Designing a minibinder for a glyoxalase-like protein

The chemical problem at this site was that greasy and polar groups lay side by side. The target, a glyoxalase-like domain-containing protein from Myxococcota, presented leucine, tryptophan and phenylalanine among charged side chains, strand backbone and a proline-rich loop. Covering nonpolar surface is generally favorable, but a polar group covered along with it loses its water and needs a new partner.

The target sequence was: MQHSVELVMMQAREVAPTAAFYVEALGFEHLGGDADGATLQRGSLQLVIQRDPEFTPASGPRVHVPVELPTLESVWEHDRASNPDLPGPQLAAGGIFEYLTRDPAGNVVRLKAPIPTSAPPTPR

The starting binder, 82 residues long, was: PDWEKIIKDFMRENDLDTPGAEAVLDKVMAGGFKDEDLEEFYNYLVEYVKQGAKSKLTFVMAMEYHYEEMKERRAAEEAAAQ

Co-folded model of the target and the binder:
């Protein structure tokens, strides 16, 4: 059974560099677009980026993106090279690493990665 | 098995033997856990690295997470035995 696709609309002053972040850093597939818009997908999450030359990003998370932990770490290491004061990853209840980053348009992106494990624990 | 040596060697081989990681290992070794629990802890660290996550910070956080799970599991087992 296929699950429904979650659609997230977002804006950017420049579509191409914003789309490139999701494709190259987060593993999204580029489904189509041009200078005025792009459609991206990763699993059940679809992003539609629309060009808005007057865009000003909000302060809270625009999208939550599930990733693998090495991907989350790579984004964090890249960000801290340019901005060492950024908060690092946090480990939330249930063993989920979380990290807040920004795409090139300034949208806040929450990355979520489960702590790696081999198999569900066996009761003793 | 000498689990302390095995785990220290593993961390060193992977460039993860930081003071923070060693401090957590000291707590695990001082915690009075059985060999089977220490083996499970080691296998978990191996799987962590095997999946490609090698940041020193997240490794220490993962060690702390599993140490706390080990303590909670033992406490639950002891409570269930009452």
């Amino acid at each position: 059974m296929q699950h429904s696709v979650e659609l997230v609309m977002m804006q950017a002053r420049e579509v191409a560099p914003t789309a490139a972040f999701y494709v190259e850093a987060l593993g999204f597939e580029h489904l189509g677009g041009d200078a005025d818009g792009a459609t991206l997908q990763r699993g059940s999450l679809q992003l539609v980026i629309q060009r808005d030359p007057e865009f000003t990003p909000a302060s809270g998370p625009r999208v939550h993106v599930p990733v693998e932990l090495p991907t989350l770490e790579s984004v964090w290491e890249h960000d801290r090279a340019s901005n060492p004061d950024l908060p690092g990853p946090q480990l939330a209840a249930g063993g989920i690493f979380e990290y807040l980053t920004r795409d090139p348009a300034g949208n806040v992106v929450r990355l979520k990665a489960p702590i790696p494990t081999s198999a569900p624990p066996t009761p003793r | 098995p000498d689990w302390e040596k095995i785990i220290k060697d593993f961390m060193r081989e992977n460039d993860l033997d930081t003071p923070g990681a060693e401090a957590v290992l000291d707590k695990v070794m001082a915690g009075g856990f059985k060999d089977e629990d220490l083996e499970e802890f080691y296998n978990y660290l191996v799987e962590y690295v095997k999946q490609g996550a090698k940041s020193k910070l997240t490794f220490v956080m993962a060690m702390e997470y599993h140490y706390e799970e080990m303590k909670e599991r033992r406490a639950a087992e002891e409570a269930a035995a009452q």

All structures and binding changes described here were computed predictions, not experimental observations.

The binder met the target through its third and fourth helices and the loop between them. On the third helix, Tyr44, Glu47, Tyr48 and Gln51 lay along the target's Ile115 to Ser118 stretch, and the connecting loop faced the target's Leu69 and Glu73. The fourth helix covered the target's Trp76, Leu91 and Phe97. Each trial was made on, and compared with, the best design so far, called the working design.

The first trial changed glutamate 47 to serine on the binder, and predicted binding was flat. The glutamate, on the third helix, had rested against the target's Thr117 and Ser118, whereas serine hydrogen-bonded to the Thr117 backbone. The new bond may have just offset the lost packing, and the mutation was not kept.

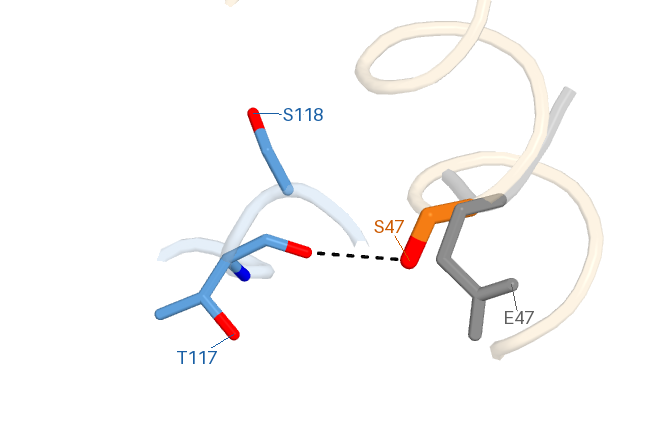
Glutamate 47 to serine beside target Thr117 and Ser118, with the old side chain gray, the new one orange and target residues blue. In every panel, a dashed line is a polar contact in that particular model; the text follows the consensus of the predictions, so the two can differ.

Trial 2 combined glycine 52 to tyrosine, alanine 53 to histidine, serine 55 to histidine and leucine 57 to tyrosine. The variant was predicted to perform worse than the working design. The original residues, in and just after the loop, had lain by the target's Leu69, Pro70, Glu73 and Trp76. No reliable bound structure emerged, so crowding by the new rings was only a possible cause, and the set was dropped.

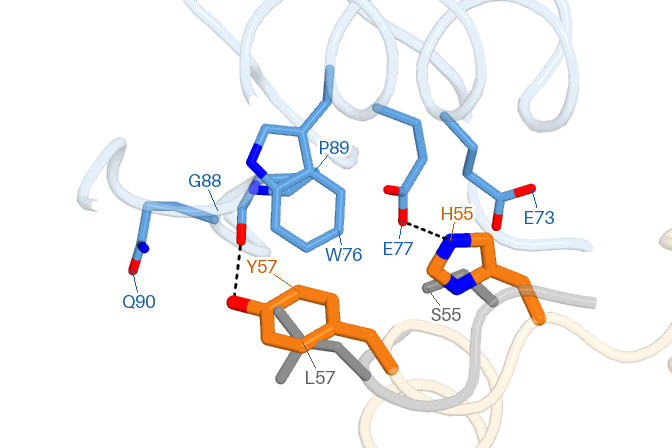
Leucine 57 to tyrosine and serine 55 to histidine, near target Glu73, Trp76 and Glu77.

In trial 3, serine 55 to asparagine was predicted to be beneficial for binding. Serine in this loop position had only leaned on the target's Glu73. Asparagine kept that contact, added a backbone hydrogen bond to Glu73, touched Trp76 and hydrogen-bonded to Glu77. Its amide, longer than a hydroxyl and a good donor, probably suited this acidic helix face. Although binder Thr58 stopped packing against Glu73, Asn55 entered the working design.

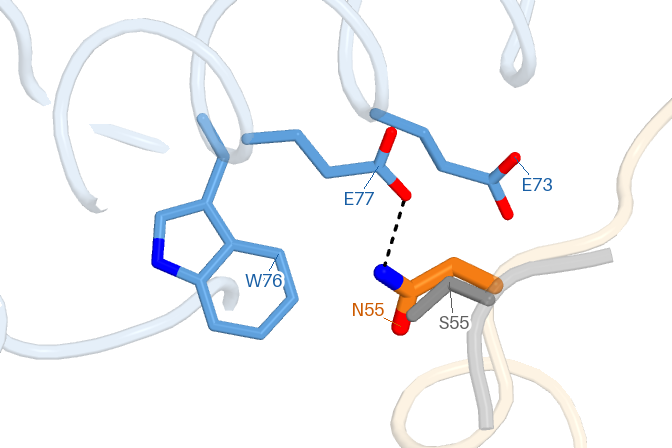
Serine 55 to asparagine, with target Glu73, Trp76 and Glu77.

Trial 4 changed tyrosine 44 to asparagine, and the variant was predicted to bind far more strongly. The ring, on the third helix, had lain against the target's Thr117. Asparagine instead hydrogen-bonded to both the backbone and the side chain of Ser118, while binder Tyr65 gained contact with target Gly94. This polar stretch of loop apparently gained more from a compact hydrogen-bonding partner than from aromatic cover. Asn44 was carried forward.

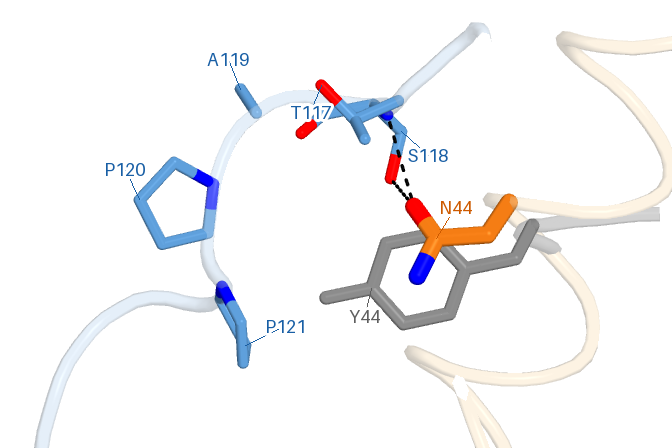
Tyrosine 44 to asparagine, alongside the target segment from Thr117 to Pro121.

Trial 5 changed methionine 61 to glutamine, and predicted binding fell sharply. From the fourth helix, methionine had covered the target's Gln90, Leu91 and Phe97. The variant could not be placed on the target with confidence. In these surroundings, an amide may have been unable to repay the loss of nonpolar packing, so the working design kept methionine.

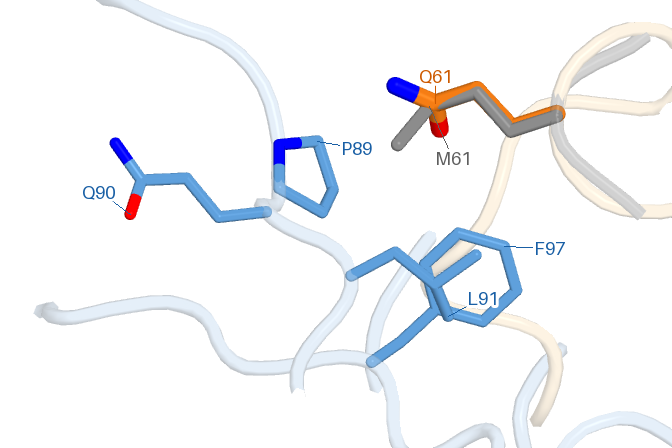
Methionine 61 to glutamine, laid onto the earlier design's pose near target Gln90, Leu91 and Phe97.

In trial 6, the asparagine 55 to histidine variant was predicted to perform worse than the working design. Histidine still touched the target's Glu73 and Trp76 and hydrogen-bonded to Glu77, but the backbone bond to Glu73 disappeared. The bulkier ring may have nudged the binder's loop out of position. Asn55 stayed.

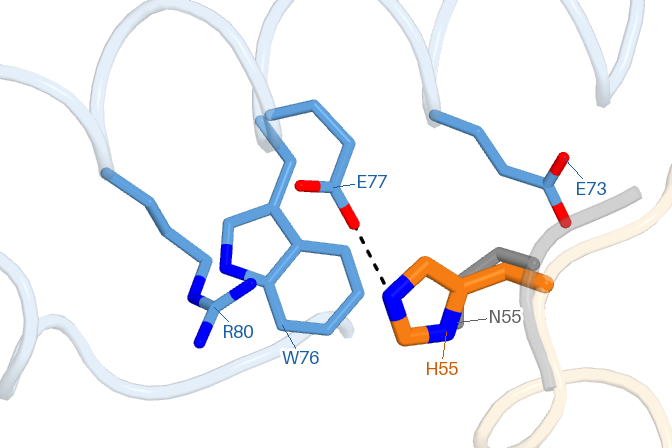
Asparagine 55 to histidine, facing target Glu73, Trp76 and Glu77.

In trial 7, threonine 58 to lysine was predicted to be highly detrimental. Threonine, early in the fourth helix, had hydrogen-bonded to the target's Glu73 and nestled against Phe97. No dependable complex was obtained for lysine. Despite the nearby glutamate, burying a charge beside Phe97 was probably costly, and the mutation was discarded.

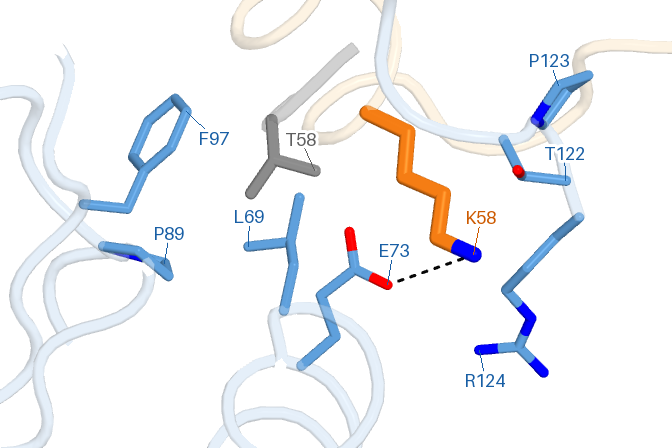
Threonine 58 to lysine, with target Leu69, Glu73, Pro89 and Phe97.

Trial 8 changed glutamate 36 to tyrosine, and the variant was expected to bind about as strongly as the working design. This third-helix glutamate had formed a salt bridge with the target's Arg124 in the starting model, but by now it only grazed Pro121. Tyrosine did no more, which suggested a peripheral position, and it was not adopted.

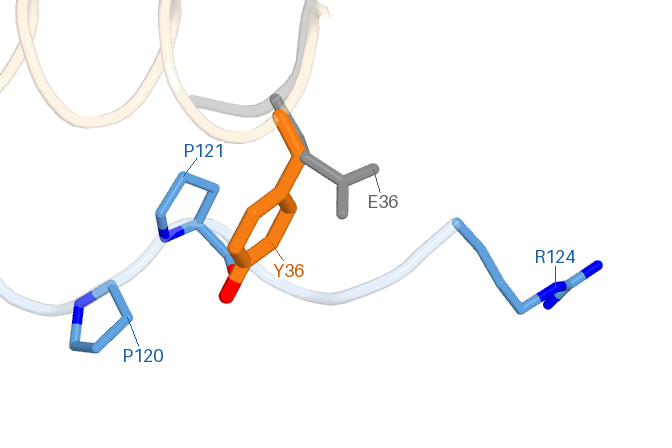
Glutamate 36 to tyrosine, near target Pro120, Pro121 and Arg124.

Trial 9 changed lysine 54 to proline, and predicted binding dropped steeply. Lysine had hydrogen-bonded to the target's Glu73 through its backbone, whereas proline made no lasting contact. Binder Asn55 also lost its backbone bond to Glu73, and Ala53 left target Leu69, although Thr58 regained packing on Glu73. Proline has no backbone NH and restricts the chain, so it probably both removed a donor and bent the loop. Lys54 remained.

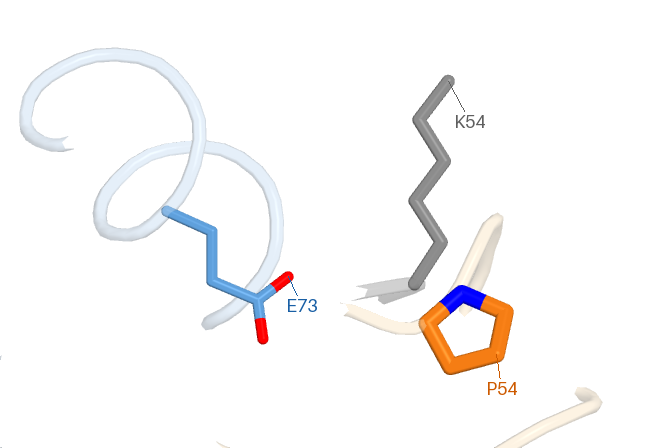
Lysine 54 to proline, opposite target Glu73.

Trial 10 combined glutamine 51 to leucine, glycine 52 to tyrosine, alanine 53 to asparagine and histidine 66 to methionine. The variant was predicted to perform far worse. The original residues had touched the target's Pro116, Pro70, Leu69 and Ile115, and the variant's placement was too uncertain to show what replaced those contacts. As in trial 2, small loop residues had been enlarged, but no single mutation could be blamed. None was kept.

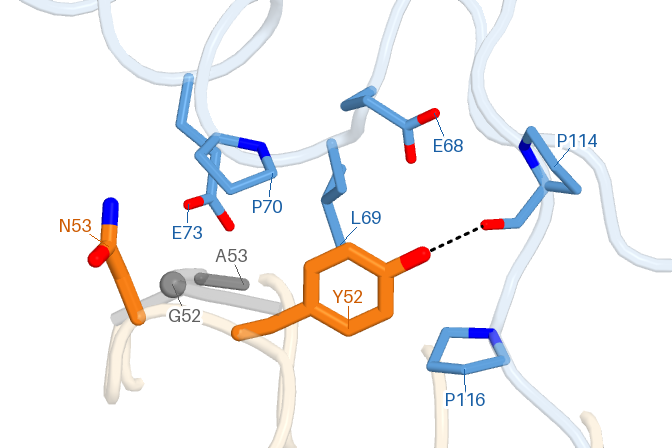
Alanine 53 to asparagine and glycine 52 to tyrosine, near target Leu69, Pro70 and Glu73.

In trial 11, glutamate 36 to aspartate, glutamate 40 to serine, asparagine 43 to glutamine and alanine 62 to leucine were together predicted to be detrimental. Binder positions 36 and 40 lost touch with the target's Pro121, and position 43 still only brushed Ser118. Leucine, on the fourth helix, added Pro116 to alanine's contact with Ile115. Elsewhere, binder His66 bonded to the Pro116 backbone and Thr58 packed against Glu73, while Tyr65 left Gly94. These mixed changes did not explain the decline, and the set was dropped.

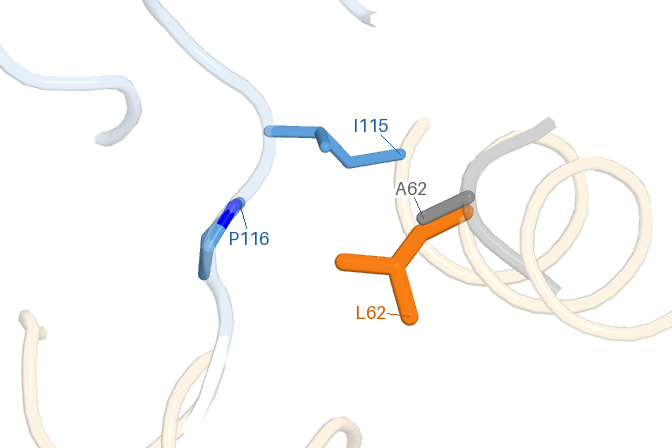
Alanine 62 to leucine, beside target Ile115 and Pro116.

Trial 12 changed glutamate 36 to glutamine, and the variant was predicted to bind about as strongly as before. The faint contact with the target's Pro121 vanished, and removing the charge had no evident cost, as expected at the rim of an interface. Glu36 stayed.

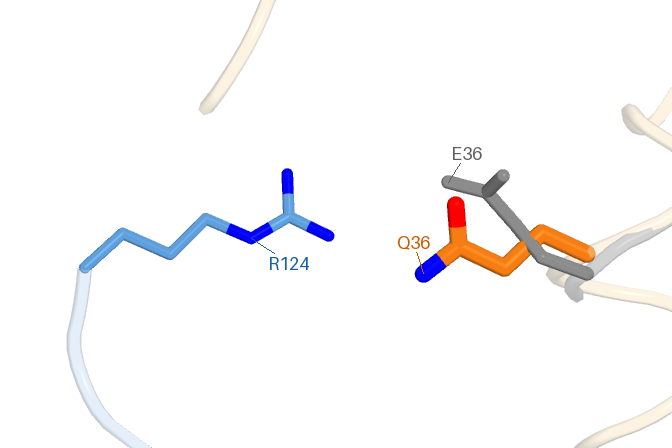
Glutamate 36 to glutamine, with target Arg124.

Trial 13 combined asparagine 44 to alanine, glutamate 47 to glutamine, asparagine 55 to glycine and tyrosine 65 to arginine, and predicted binding went far down. No trustworthy complex emerged. The set removed the amides that bonded to the target's Ser118 and Glu77, altered a contact with Pro116 and Thr117, and put a charge where a ring had covered Leu91, Gly94, Gly95 and Ile115. Any of these could have contributed, and all were discarded.

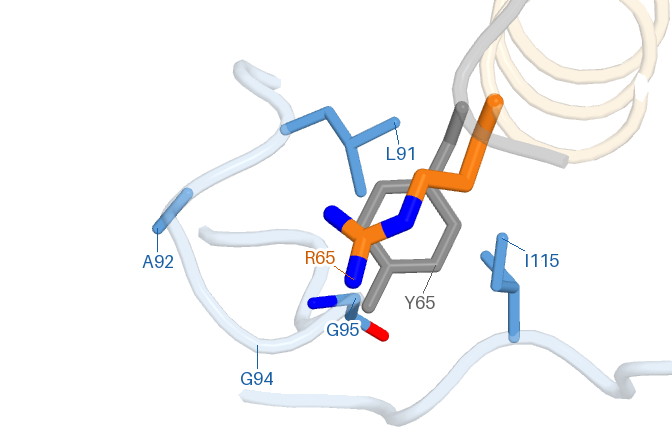
Tyrosine 65 to arginine, among target Leu91, Gly94, Gly95 and Ile115.

In trial 14, the asparagine 43 to leucine variant was predicted to perform on par with the working design. Both side chains merely skimmed the target's Ser118 from the third helix, so leucine probably had little surface to bury. Asn43 was retained.

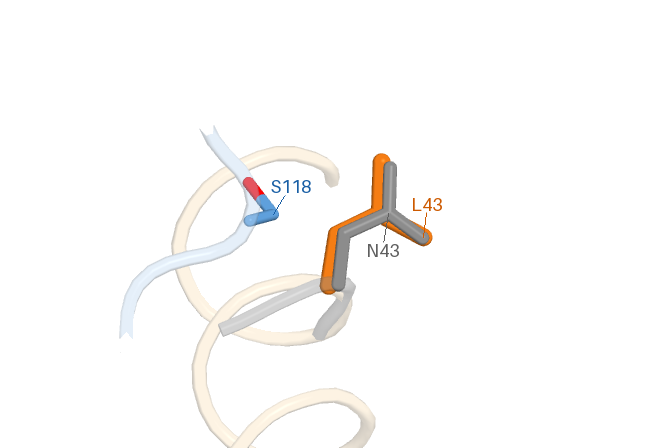
Asparagine 43 to leucine, near target Ser118.

In trial 15, leucine 57 to glutamate, threonine 58 to leucine, methionine 61 to glutamine and histidine 66 to tyrosine, all on the fourth helix, were together predicted to be beneficial. Glu57 kept the contact with the target's Trp76 and added a salt bridge to Arg80. Leu58 gave up threonine's bond to Glu73 but covered Trp76 and Pro89 as well as Phe97. Gln61 still lay on Leu91 and Phe97 and now hydrogen-bonded to the backbone of Pro89 and Leu91. Tyr66 extended from Ile115 to Pro116 and bonded to the latter's backbone.

Among the other binder residues, Tyr65 gained a bond to the target's Gly95 backbone, Glu40 met Ser118, and Tyr48 lost its bond to Glu73 but reached Ile115, while Glu47 left Thr117. Glutamine 61 alone had fared very badly in trial 5, so its effect evidently depended on its neighbors. Perhaps Leu58 supplied nonpolar packing while the amide found backbone partners, but no mutation could be credited individually. All four entered the working design.

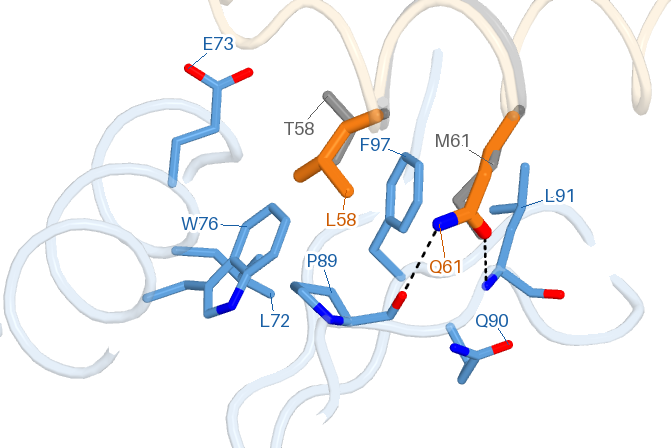
Threonine 58 to leucine and methionine 61 to glutamine, with target Trp76, Pro89, Leu91 and Phe97.

Trial 16 changed glutamate 40 to lysine, and the variant was expected to bind about as strongly as the working design. Glutamate, on the third helix, had hydrogen-bonded to the target's Ser118, which lysine hardly reached. That bond was presumably exposed to water and worth little. Glu40 stayed.

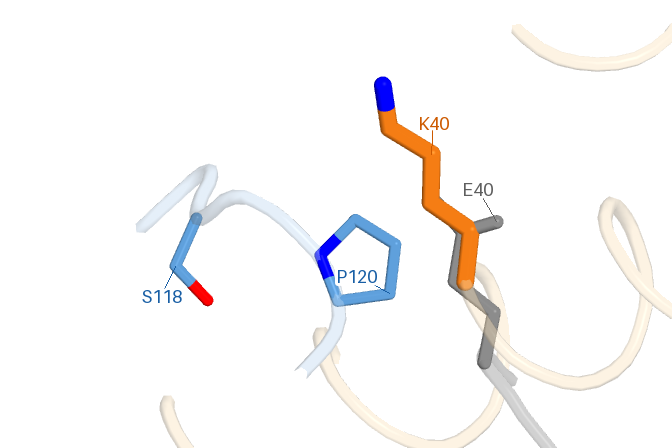
Glutamate 40 to lysine, near target Ser118 and Pro120.

Trial 17 changed leucine 58 to lysine, and predicted binding fell heavily. Lysine still lay against the target's Pro89 and Phe97 and bonded to the Pro89 backbone, but lost Trp76. Binder Asn55 also left Trp76, Glu57 lost its salt bridge to Arg80, and Gln61 lost its bond to Pro89. Together with trial 7, this suggested that a long, charged side chain fitted this nonpolar spot poorly. Leu58 was kept.

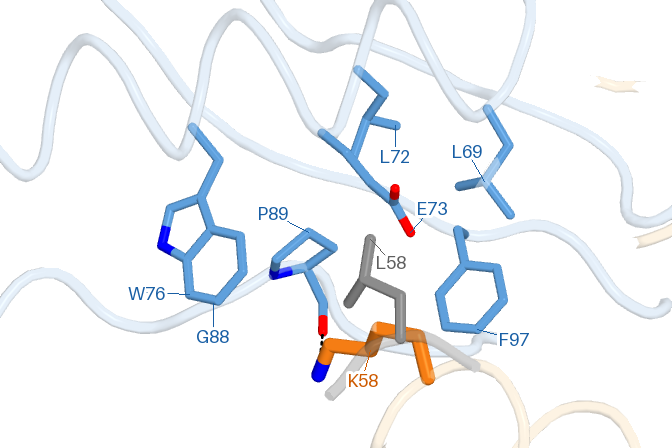
Leucine 58 to lysine, among target Trp76, Pro89 and Phe97.

Trial 18 combined glutamate 47 to aspartate, alanine 53 to phenylalanine, glutamate 57 to aspartate and alanine 62 to glutamate. The variant was predicted to perform far worse, and its bound position was unresolved. Shorter acids might have fallen short of the target's Pro116 and Arg80, phenylalanine might have crowded Leu69, and Glu62 brought charge near Leu91, Phe97 and Ile115. These possibilities could not be separated, and the set was dropped.

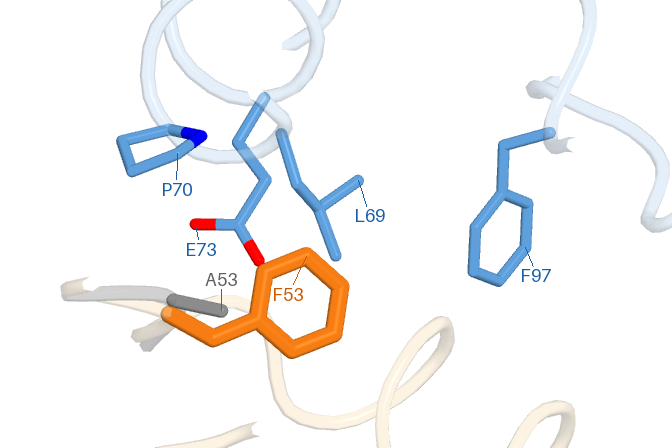
Alanine 53 to phenylalanine, laid onto the earlier design's pose near target Leu69 and Pro70.

In trial 19, glutamate 40 to serine was predicted to be neutral. Serine preserved the hydrogen bond to the target's Ser118 without glutamate's packing, again suggesting a tolerant position. The working design was unchanged.

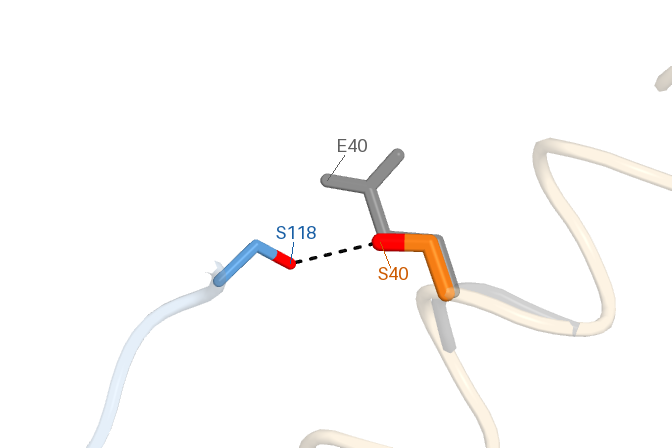
Glutamate 40 to serine, beside target Ser118.

The best design overall was therefore that of trial 15, carrying Asn44, Asn55, Glu57, Leu58, Gln61 and Tyr66. Its interface was modelled with confidence, and it was predicted to bind far better than the starting design.

Its sequence was: PDWEKIIKDFMRENDLDTPGAEAVLDKVMAGGFKDEDLEEFYNNLVEYVKQGAKNKELFVQAMEYYYEEMKERRAAEEAAAQ

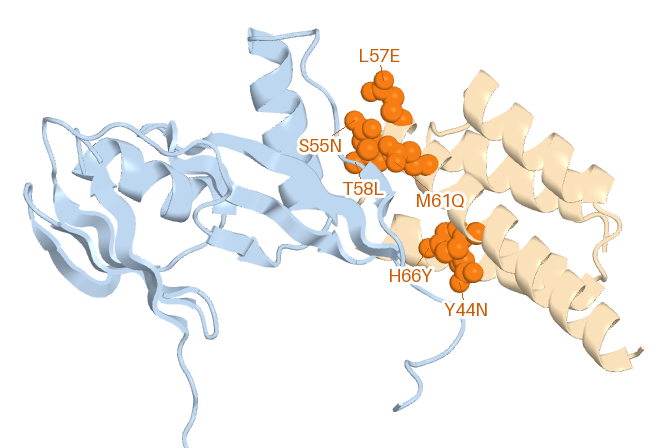
The final complex, with the target pale blue, the binder pale orange and side chains that differ from the start as orange spheres.

The predictions favored a binder with a nonpolar center and well-placed hydrogen bonds around it. The clearest support was for asparagine at binder position 44, facing the target's Ser118, and at 55, facing Glu73 and Glu77, with a backbone at 54 able to bond to Glu73. On the fourth helix, they favored as a group glutamate at 57 near Arg80, leucine at 58 over Trp76 and Phe97, glutamine at 61 against the Pro89 and Leu91 backbone, and tyrosine at 66 over Ile115 and Pro116. Binder Tyr48 and Tyr65 also covered nonpolar surface, though neither was tested alone.

The predictions disfavored lysine at binder position 58, proline at 54, histidine at 55, and glutamine at 61 without its accompanying mutations. Larger residues at 52 and 53 appeared only in losing combinations, which was grounds for caution. Positions 36, 40, 43 and 47 tolerated the single mutations tried but offered no predicted gain.